Substitutions in a minibinder against a RimI-like enzyme

The target is a ribosomal protein S18 acetylase RimI-like enzyme from Flavobacteriaceae.

Target sequence: MISIKRTNSNDLDFQKLVEALDIDLGAYYKDEKQFYGKLNNIDEIKHAVVAYDENNTPTGCGGIKAFSEDGVEVKRMFVPVEFRGKGVAKLVLEALEDWSVELGFKKCILETLKEKPYAIRFYEKNNYHIIPNFGDYVKAKNSICFAKNLK

Starting binder sequence: QSYRIIKVGLIPSSPNPGYVIVEDDDGRRHLFPLFLNSPDRSPRARLRLAEELAERAVEALSSGDDDDDATTR

Computed backbone of the complex, before any changes:
């Protein structure tokens, strides 16, 4: 049984998962590493989620950050490869979406990498649709952006 | 799709994560971080854990249809 904790970027489990995320991102995008590394440098995330397995091992994470009056950006989503295939990412995403609704937001946006076809497929399966790149990603040639209207 | 472990290692500047390099059926190599969780293990103990996690990573990759690769910045 996977459990979910609502937390923030000061949580050590969240920080450890983000360290692994940064390595994962660096493995695929050397030419843009400085740009994406700058985008993922320590931003304060006030609303983060960590998923735990039955042994209280952290297995996945994500966070939200307000980007407009009615929208949040989903950031720092990551499930280490050894924990994939168990529905962890979907539970993390759903928890962040539910929290976004509780906070009064009407939509989620996010960015992932064009060279991550499984991530693209994951968000499409979760009812996200492609949008034009936003914010700092407008000039990021390797980024693909998505949005979802919340219920 | 099948995956073969090529190398398991530690990142010298960090007690977490470790990493695995795997090779797929097309001969392409992929690097994945491995979540060690505990920084207070010896380097030898961390490597043994990384080796165990690498086997689990191969199992996840080989069985996955729609996997949980939900990575965002």
């Amino acid at each position: 049984m996977i459990s979910i904790k609502r937390t923030n970027s000061n949580d050590l489990d969240f920080q450890k998962l983000v360290e692994a995320l940064d390595i994962d991102l660096g493995a695929y995008y050397k030419d843009e590493k400085q740009f994406y590394g700058k985008l993922n440098n320590i931003d304060e995330i006030k609303h983060a989620v960590v998923a735990y397995d039955e042994n209280n091992t952290p297995t996945g994470c994500g966070g939200i950050k307000a980007f407009s009056e009615d929208g949040v950006e989903v950031k720092r989503m990551f499930v280490p490869v050894e924990f994939r295939g168990k529905g962890v990412a979907k539970l993390v995403l759903e928890a962040l979406e539910d929290w976004s609704v509780e906070l009064g937001f009407k939509k989620c946006i996010l960015e992932t990498l064009k060279e991550k076809p499984y991530a693209i497929r994951f968000y499409e399966k979760n009812n996200y649709h492609i949008i034009p790149n936003f914010g700092d990603y407008v000039k990021a040639k390797n980024s693909i952006c998505f949005a979802k209207n919340l219920k | 799709q099948s995956y073969r472990i090529i190398k398991v290692g530690l990142i010298p500047s960090s007690p977490n994560p470790g990493y695995v390099i795997v090779e797929d059926d097309d001969g392409r190599r992929h690097l994945f971080p491995l979540f060690l969780n505990s920084p207070d293990r010896s380097p030898r103990a961390r490597l043994r854990l990384a080796e165990e996690l690498a086997e689990r990573a191969v199992e996840a990759l080989s069985s996955g249809d729609d996997d949980d690769d939900a990575t965002t910045r």

All structures and binding effects here are model predictions, and experiments might show something different.

The first candidate is L53H+A70P+T72H. In the starting binder, helix residue L53 lies against target E82, loop residue A70 against target F122 and Y123, and T72 hydrogen-bonds to the target backbone at R76 and M77. With these substitutions built in, the target is predicted to find the binder a tighter partner, and all three are carried forward. H53 adds a hydrogen bond to target E82, P70 reaches target M77, F78, V79 and A89, and H72 hydrogen-bonds to target Y123 and the E111 backbone. Fuller packing and new polar bonds probably help, but their contributions cannot be separated.

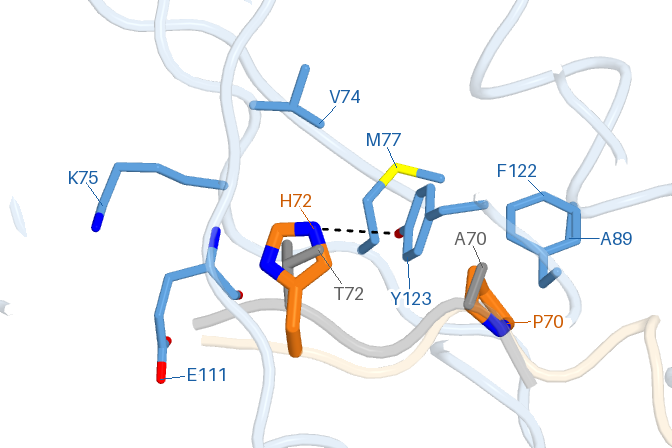
T72H and A70P near target M77, E111, F122 and Y123, with old side chains gray, new ones orange and target residues blue. These views use one predicted model apiece and draw its polar contacts as dashes; the text counts only contacts that most of the models share.

P39A replaces a loop proline that only grazes target K16. Computed binding is essentially unaltered, and the proline stays. The alanine makes no lasting target contact, suggesting that this position contributes little.

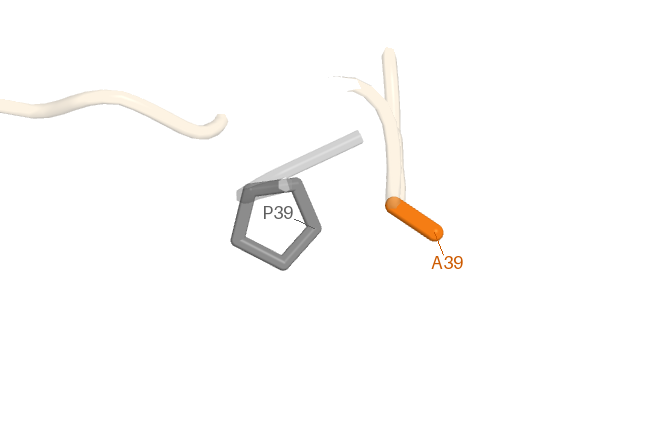
P39A, with the old binder laid onto the new pose and no target residue close enough to draw.

P17V changes a strand residue resting on target E19 and I23. With valine in place, the binder is expected to bind better, and this becomes the best design so far. V17 keeps both contacts and adds target A20. A compact, branched side chain probably fits this helix face, and valine generally suits a strand better than proline does.

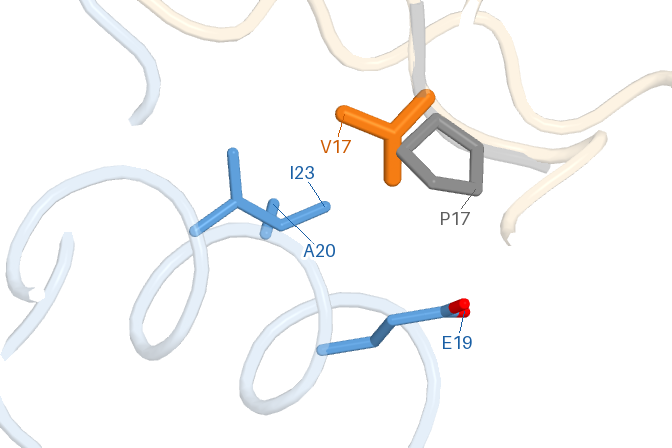
P17V beside target E19, A20 and I23.

D66E lengthens a loop residue that has no stable target contact in the best design so far. The modelled binder is about as tight a partner as before, so D66 remains. The glutamate reaches target Y118, apparently to little effect.

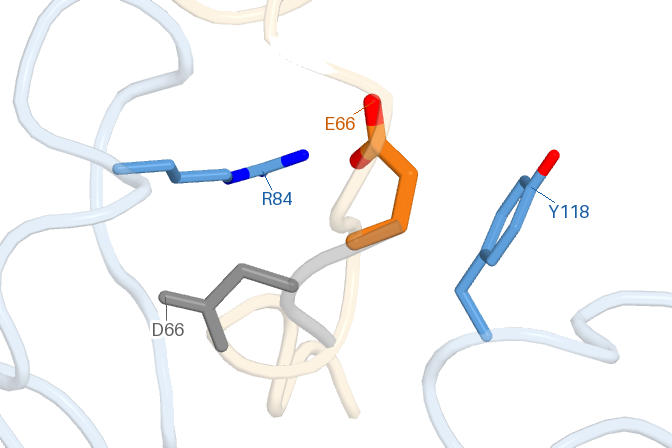
D66E near target R84 and Y118, with the old binder laid onto the new pose.

R73K alters the binder's terminal residue, which forms a salt bridge with target E111 and a backbone hydrogen bond with target R76. The computation gives roughly unchanged binding, and arginine is retained. Lysine keeps the backbone bond but loses the salt bridge, which therefore seems dispensable.

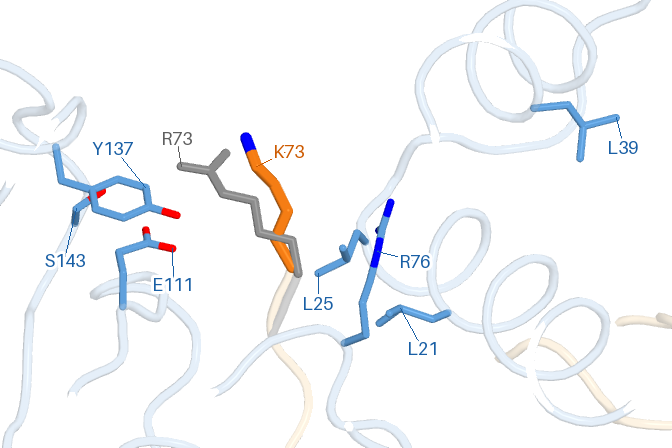
R73K among target L25, R76 and E111.

F35I+D68Q changes a strand phenylalanine lying among target K16, L17, P58, P80 and F83, and a loop aspartate that hydrogen-bonds to the target backbone at G85, K86, G87 and A89. With both in place, the binder is predicted to bind far worse, and the pair is dropped. I35 loses target P58, while Q68 loses all those hydrogen bonds. A carboxylate probably suits the backbone amides of this target loop better than a neutral group, though either substitution could contribute.

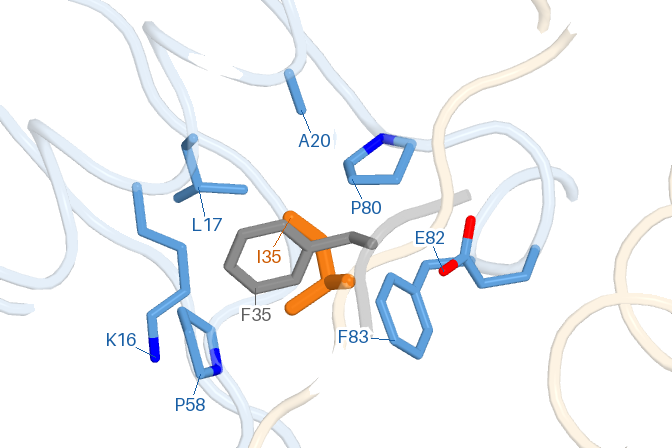
F35I among target K16, L17, P58, P80 and F83.

V17L+F35I combines the same substitution at F35 with enlargement of V17, which touches target E19, A20 and I23. The target is expected to find this binder a looser partner, and neither change is kept. L17 shifts toward target K16 and away from A20 and I23, and I35 again misses target P58. The milder loss than with F35I+D68Q hints that D68Q was costly there.

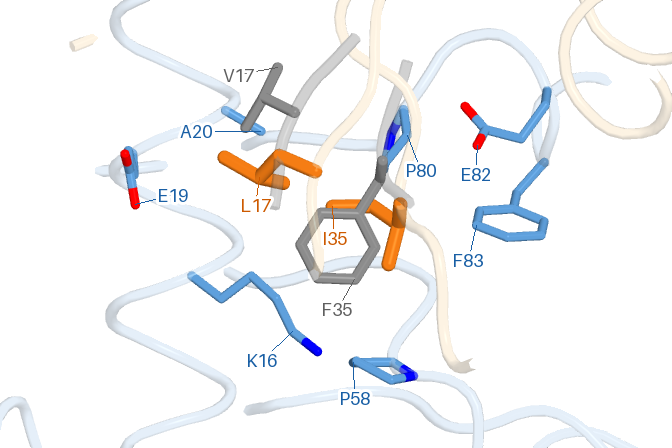
F35I and V17L near target K16, E19, P58 and F83.

V17R places a long, charged side chain where valine meets target E19, A20 and I23. Computed binding is far weaker, so valine stays. No reliable pose emerges, leaving the new contacts unknown. Arginine may be too large and polar for this patch, despite the nearby target glutamate.

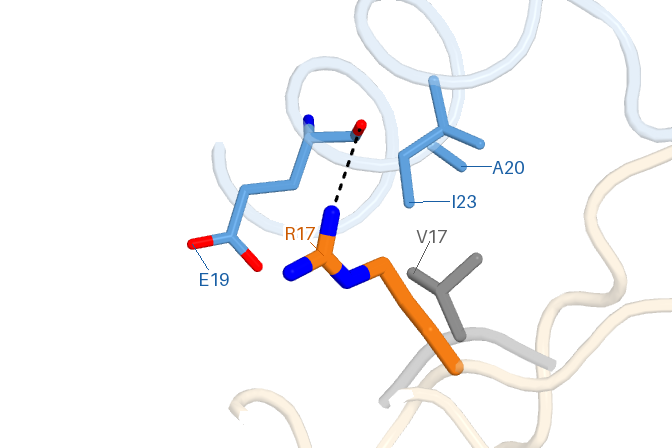
V17R with target E19, A20 and I23.

P33D+F35L+P70Y alters three packing residues: P33 on target A20, I23 and D24, F35 in its pocket by target P80, and P70 against target M77, F78 and F122. With these in place, the binder is predicted to bind much worse, and all are discarded. The complex cannot be modelled with confidence. Repulsion from target D24, poorer pocket filling and crowding by tyrosine are all possible causes.

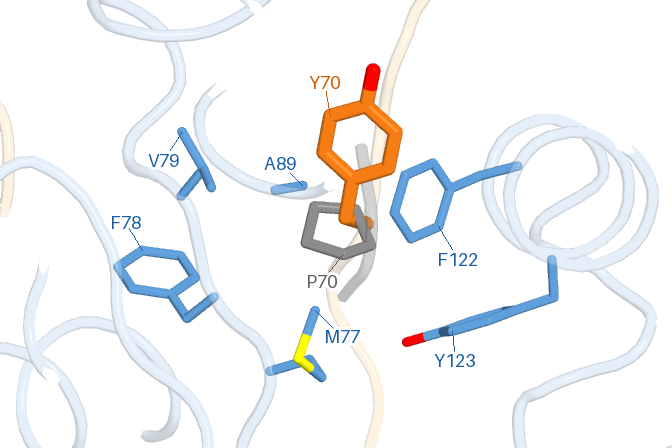
P70Y with target M77, F78, V79, A89, F122 and Y123.

A57M+D67M replaces a helix alanine touching target E82 and a loop aspartate that forms salt bridges with target R121 and K125. This makes a far looser partner in the prediction and is not carried forward. M57 contacts target V81, M67 moves to target R84 and G85, and binder F35 loses its contacts with target E82 and F83. Although neighboring binder aspartates pick up target K125, the lost charge and the disturbance around F35 may both matter.

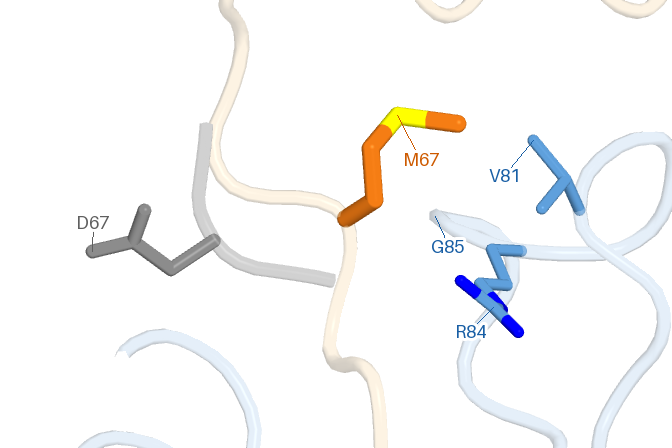
D67M near target V81, R84 and G85, with the old binder laid onto the new pose.

A60D changes a helix residue in slight contact with target V81 and R84. Much weaker binding is computed, and alanine is kept. D60 only skims target V81 through R84 and K86, so the contacts do not explain the size of the loss. An unpaired charge near target E82 is one possibility.

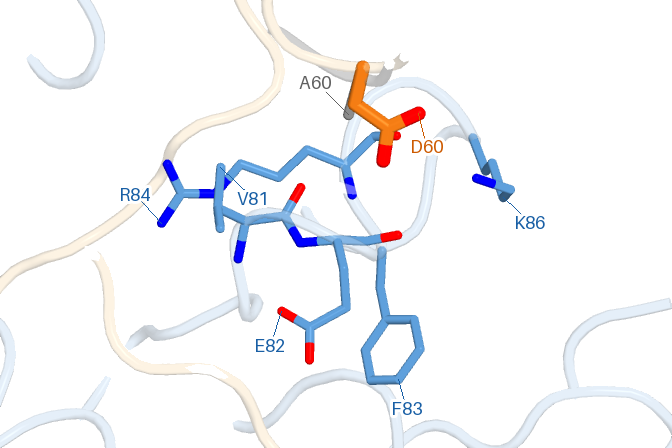
A60D near target V81, E82, F83, R84 and K86.

L31V+L61P replaces a strand leucine touching target A27 and a helix leucine touching target V81. The resulting binder is expected to bind far worse and is set aside. Both contacts disappear, leaving V31 brushing target D24 and P61 brushing target G85. Besides the lost packing, proline may distort the binder helix.

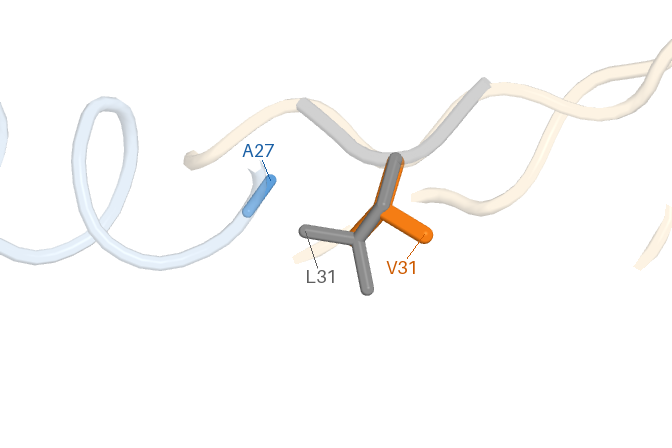
L31V beside target A27.

S14D+V58L changes a loop serine that hydrogen-bonds to target E19 and a helix valine with no persistent target contact. The target is predicted to hold this binder more loosely, and the pair is not adopted. D14 puts a negative charge next to target E19, binder V17 loses its contact with that residue, and L58 stays off the interface. Repulsion in place of a hydrogen bond is the likelier cause, although V58L is not tested alone.

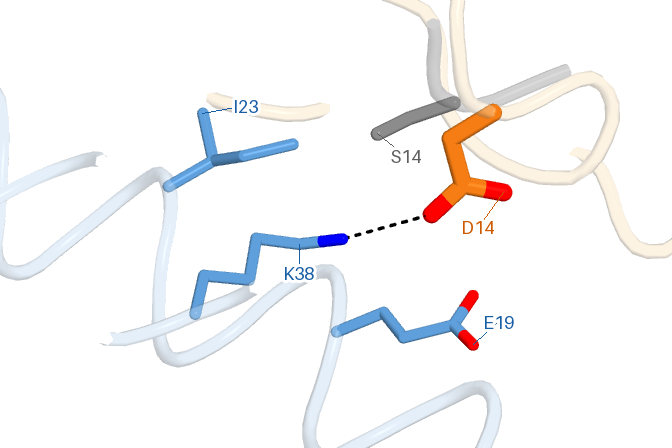
S14D near target E19, I23 and K38.

D66L puts a hydrophobic residue at a loop position that lacks a regular target contact. Computed binding is about the same, and D66 again remains. Like glutamate, leucine reaches target Y118, reinforcing the inference that this contact adds little.

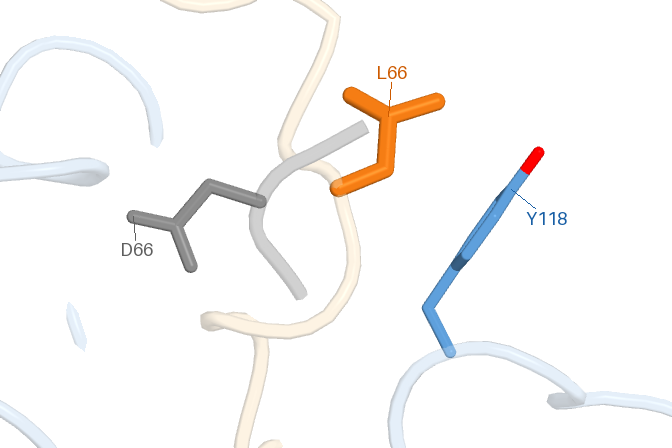
D66L beside target Y118, with the old binder laid onto the new pose.

L31F+P33A changes two residues of one strand, L31 on target A27 and P33 on target A20, I23 and D24. With this pair in place, the binder is predicted to bind better and becomes the best design so far. F31 lies against target I23, while A33 gives up target A20 but gains a backbone hydrogen bond to target D24. Alanine has the backbone NH that proline lacks, which plausibly allows this bond, though the aromatic packing may share the credit.

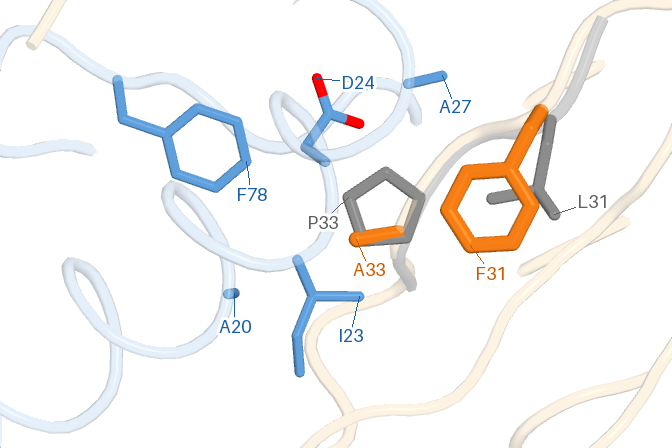
P33A and L31F near target A20, I23, D24 and A27.

F35P removes the ring that sits among target K16, L17, P58, P80 and F83, at a position whose backbone hydrogen-bonds to target E82. The modelled binder is a looser partner, so phenylalanine stays. P35 touches only target A20 and P80 and loses the hydrogen bond. As with isoleucine, the smaller side chain probably leaves the pocket underfilled.

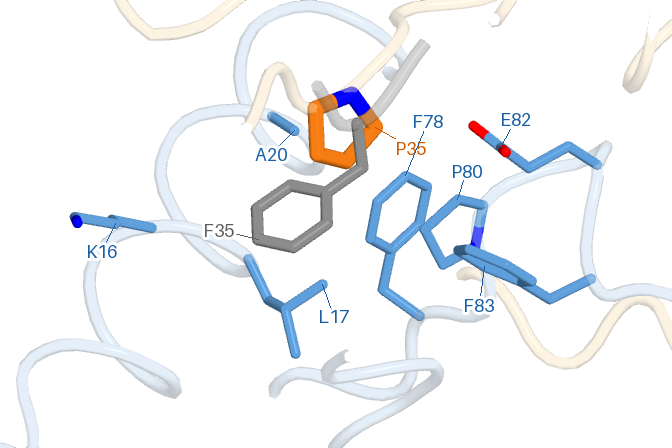
F35P among target K16, L17, A20, P80, E82 and F83.

V58A+D66Q+D68E changes V58, which is off the interface, D66, which now touches target Y118, and D68, which hydrogen-bonds to the target backbone at G85 and K86. Binding is computed to be essentially unchanged, and none is adopted. A58 makes no steady contact, Q66 stays on target Y118, and E68 bonds to the target backbone at G85, K86 and G87. Unlike the earlier glutamine, glutamate preserves these bonds, suggesting that charge matters more than length at position 68.

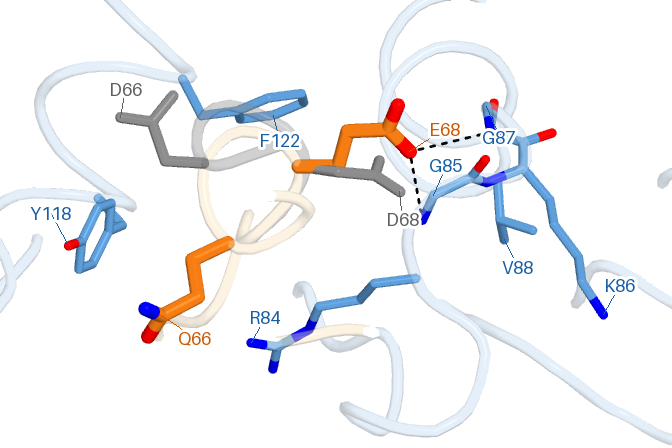
D68E and D66Q near target G85, K86, G87 and Y118.

H53L+H72T restores two starting residues, replacing H53, which hydrogen-bonds to target E82, and H72, which is surrounded by target V74, K75, M77, L110, E111, T112 and Y123. The binder is expected to bind worse, and both histidines stay. L53 loses the hydrogen bond, and T72 loses target V74, K75 and T112 along with the bonds to E111 and Y123. Because P70 is unchanged, the histidines appear useful as a pair, though their separate roles remain unresolved.

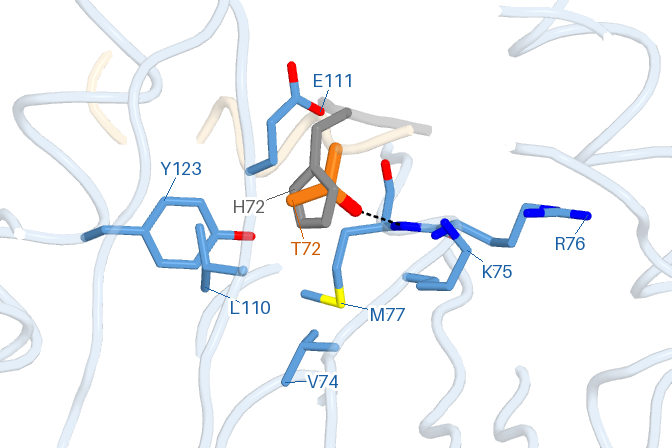
H72T among target V74, K75, M77, E111 and Y123.

F32Y+L34F enlarges two strand residues that rest on target V81 and E82, respectively. The target is predicted to find this binder a much looser partner, and neither substitution is kept. Y32 still touches target V81, but F34 makes only glancing contacts, and binder F35 loses target L17 and P58. The added bulk may push F35 partly out of its pocket.

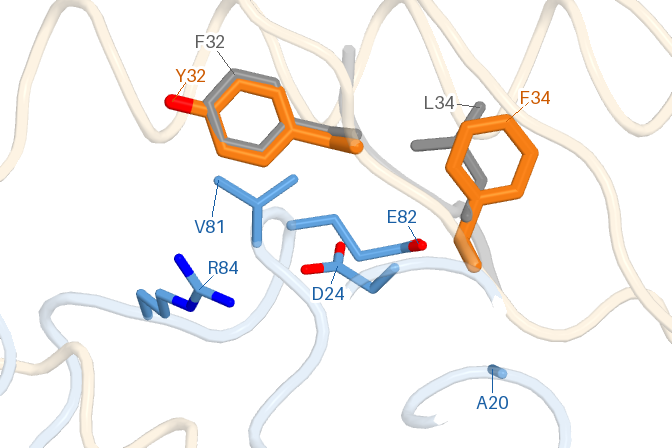
F32Y and L34F near target A20, D24, V81 and E82.

The best design overall carries P17V+L31F+P33A+L53H+A70P+T72H. It is predicted to bind far better than the starting binder, and its interface is modelled with confidence.

Final binder sequence: QSYRIIKVGLIPSSPNVGYVIVEDDDGRRHFFALFLNSPDRSPRARLRLAEEHAERAVEALSSGDDDDDPTHR

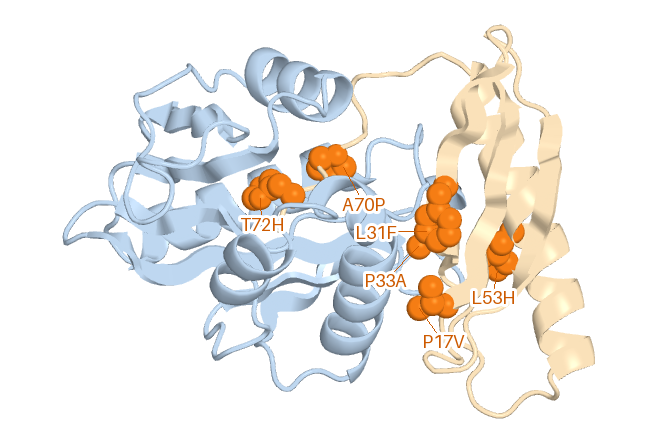
The final complex, with the target pale blue, the binder pale orange and side chains that differ from the start as orange spheres.

Along the target helix from K16 to D24, the predictions favor a binder with compact, hydrophobic valine at 17, an uncharged hydrogen-bonding residue at 14, and phenylalanine at 31 paired with alanine at 33. They favor phenylalanine at 35 to fill the pocket formed by target L17, P58, P80 and F83. Near target V81 and E82, the preferred binder helix has histidine at 53, alanine at 57 and 60, and leucine at 61. In the binder's tail, they favor acids at 67 and 68, facing target R121 and K125 and the G85 loop backbone, followed by proline at 70 and histidine at 72 around target M77 and Y123. Several of these preferences rest on combined substitutions.

Binder positions 39, 66 and 73 tolerate the replacements tried, without predicted gain. The predictions argue against arginine at 17, acids at 14 or 60, smaller residues at 35, added bulk at 32 and 34 together, proline at 61, and loss of negative charge at 67 or 68.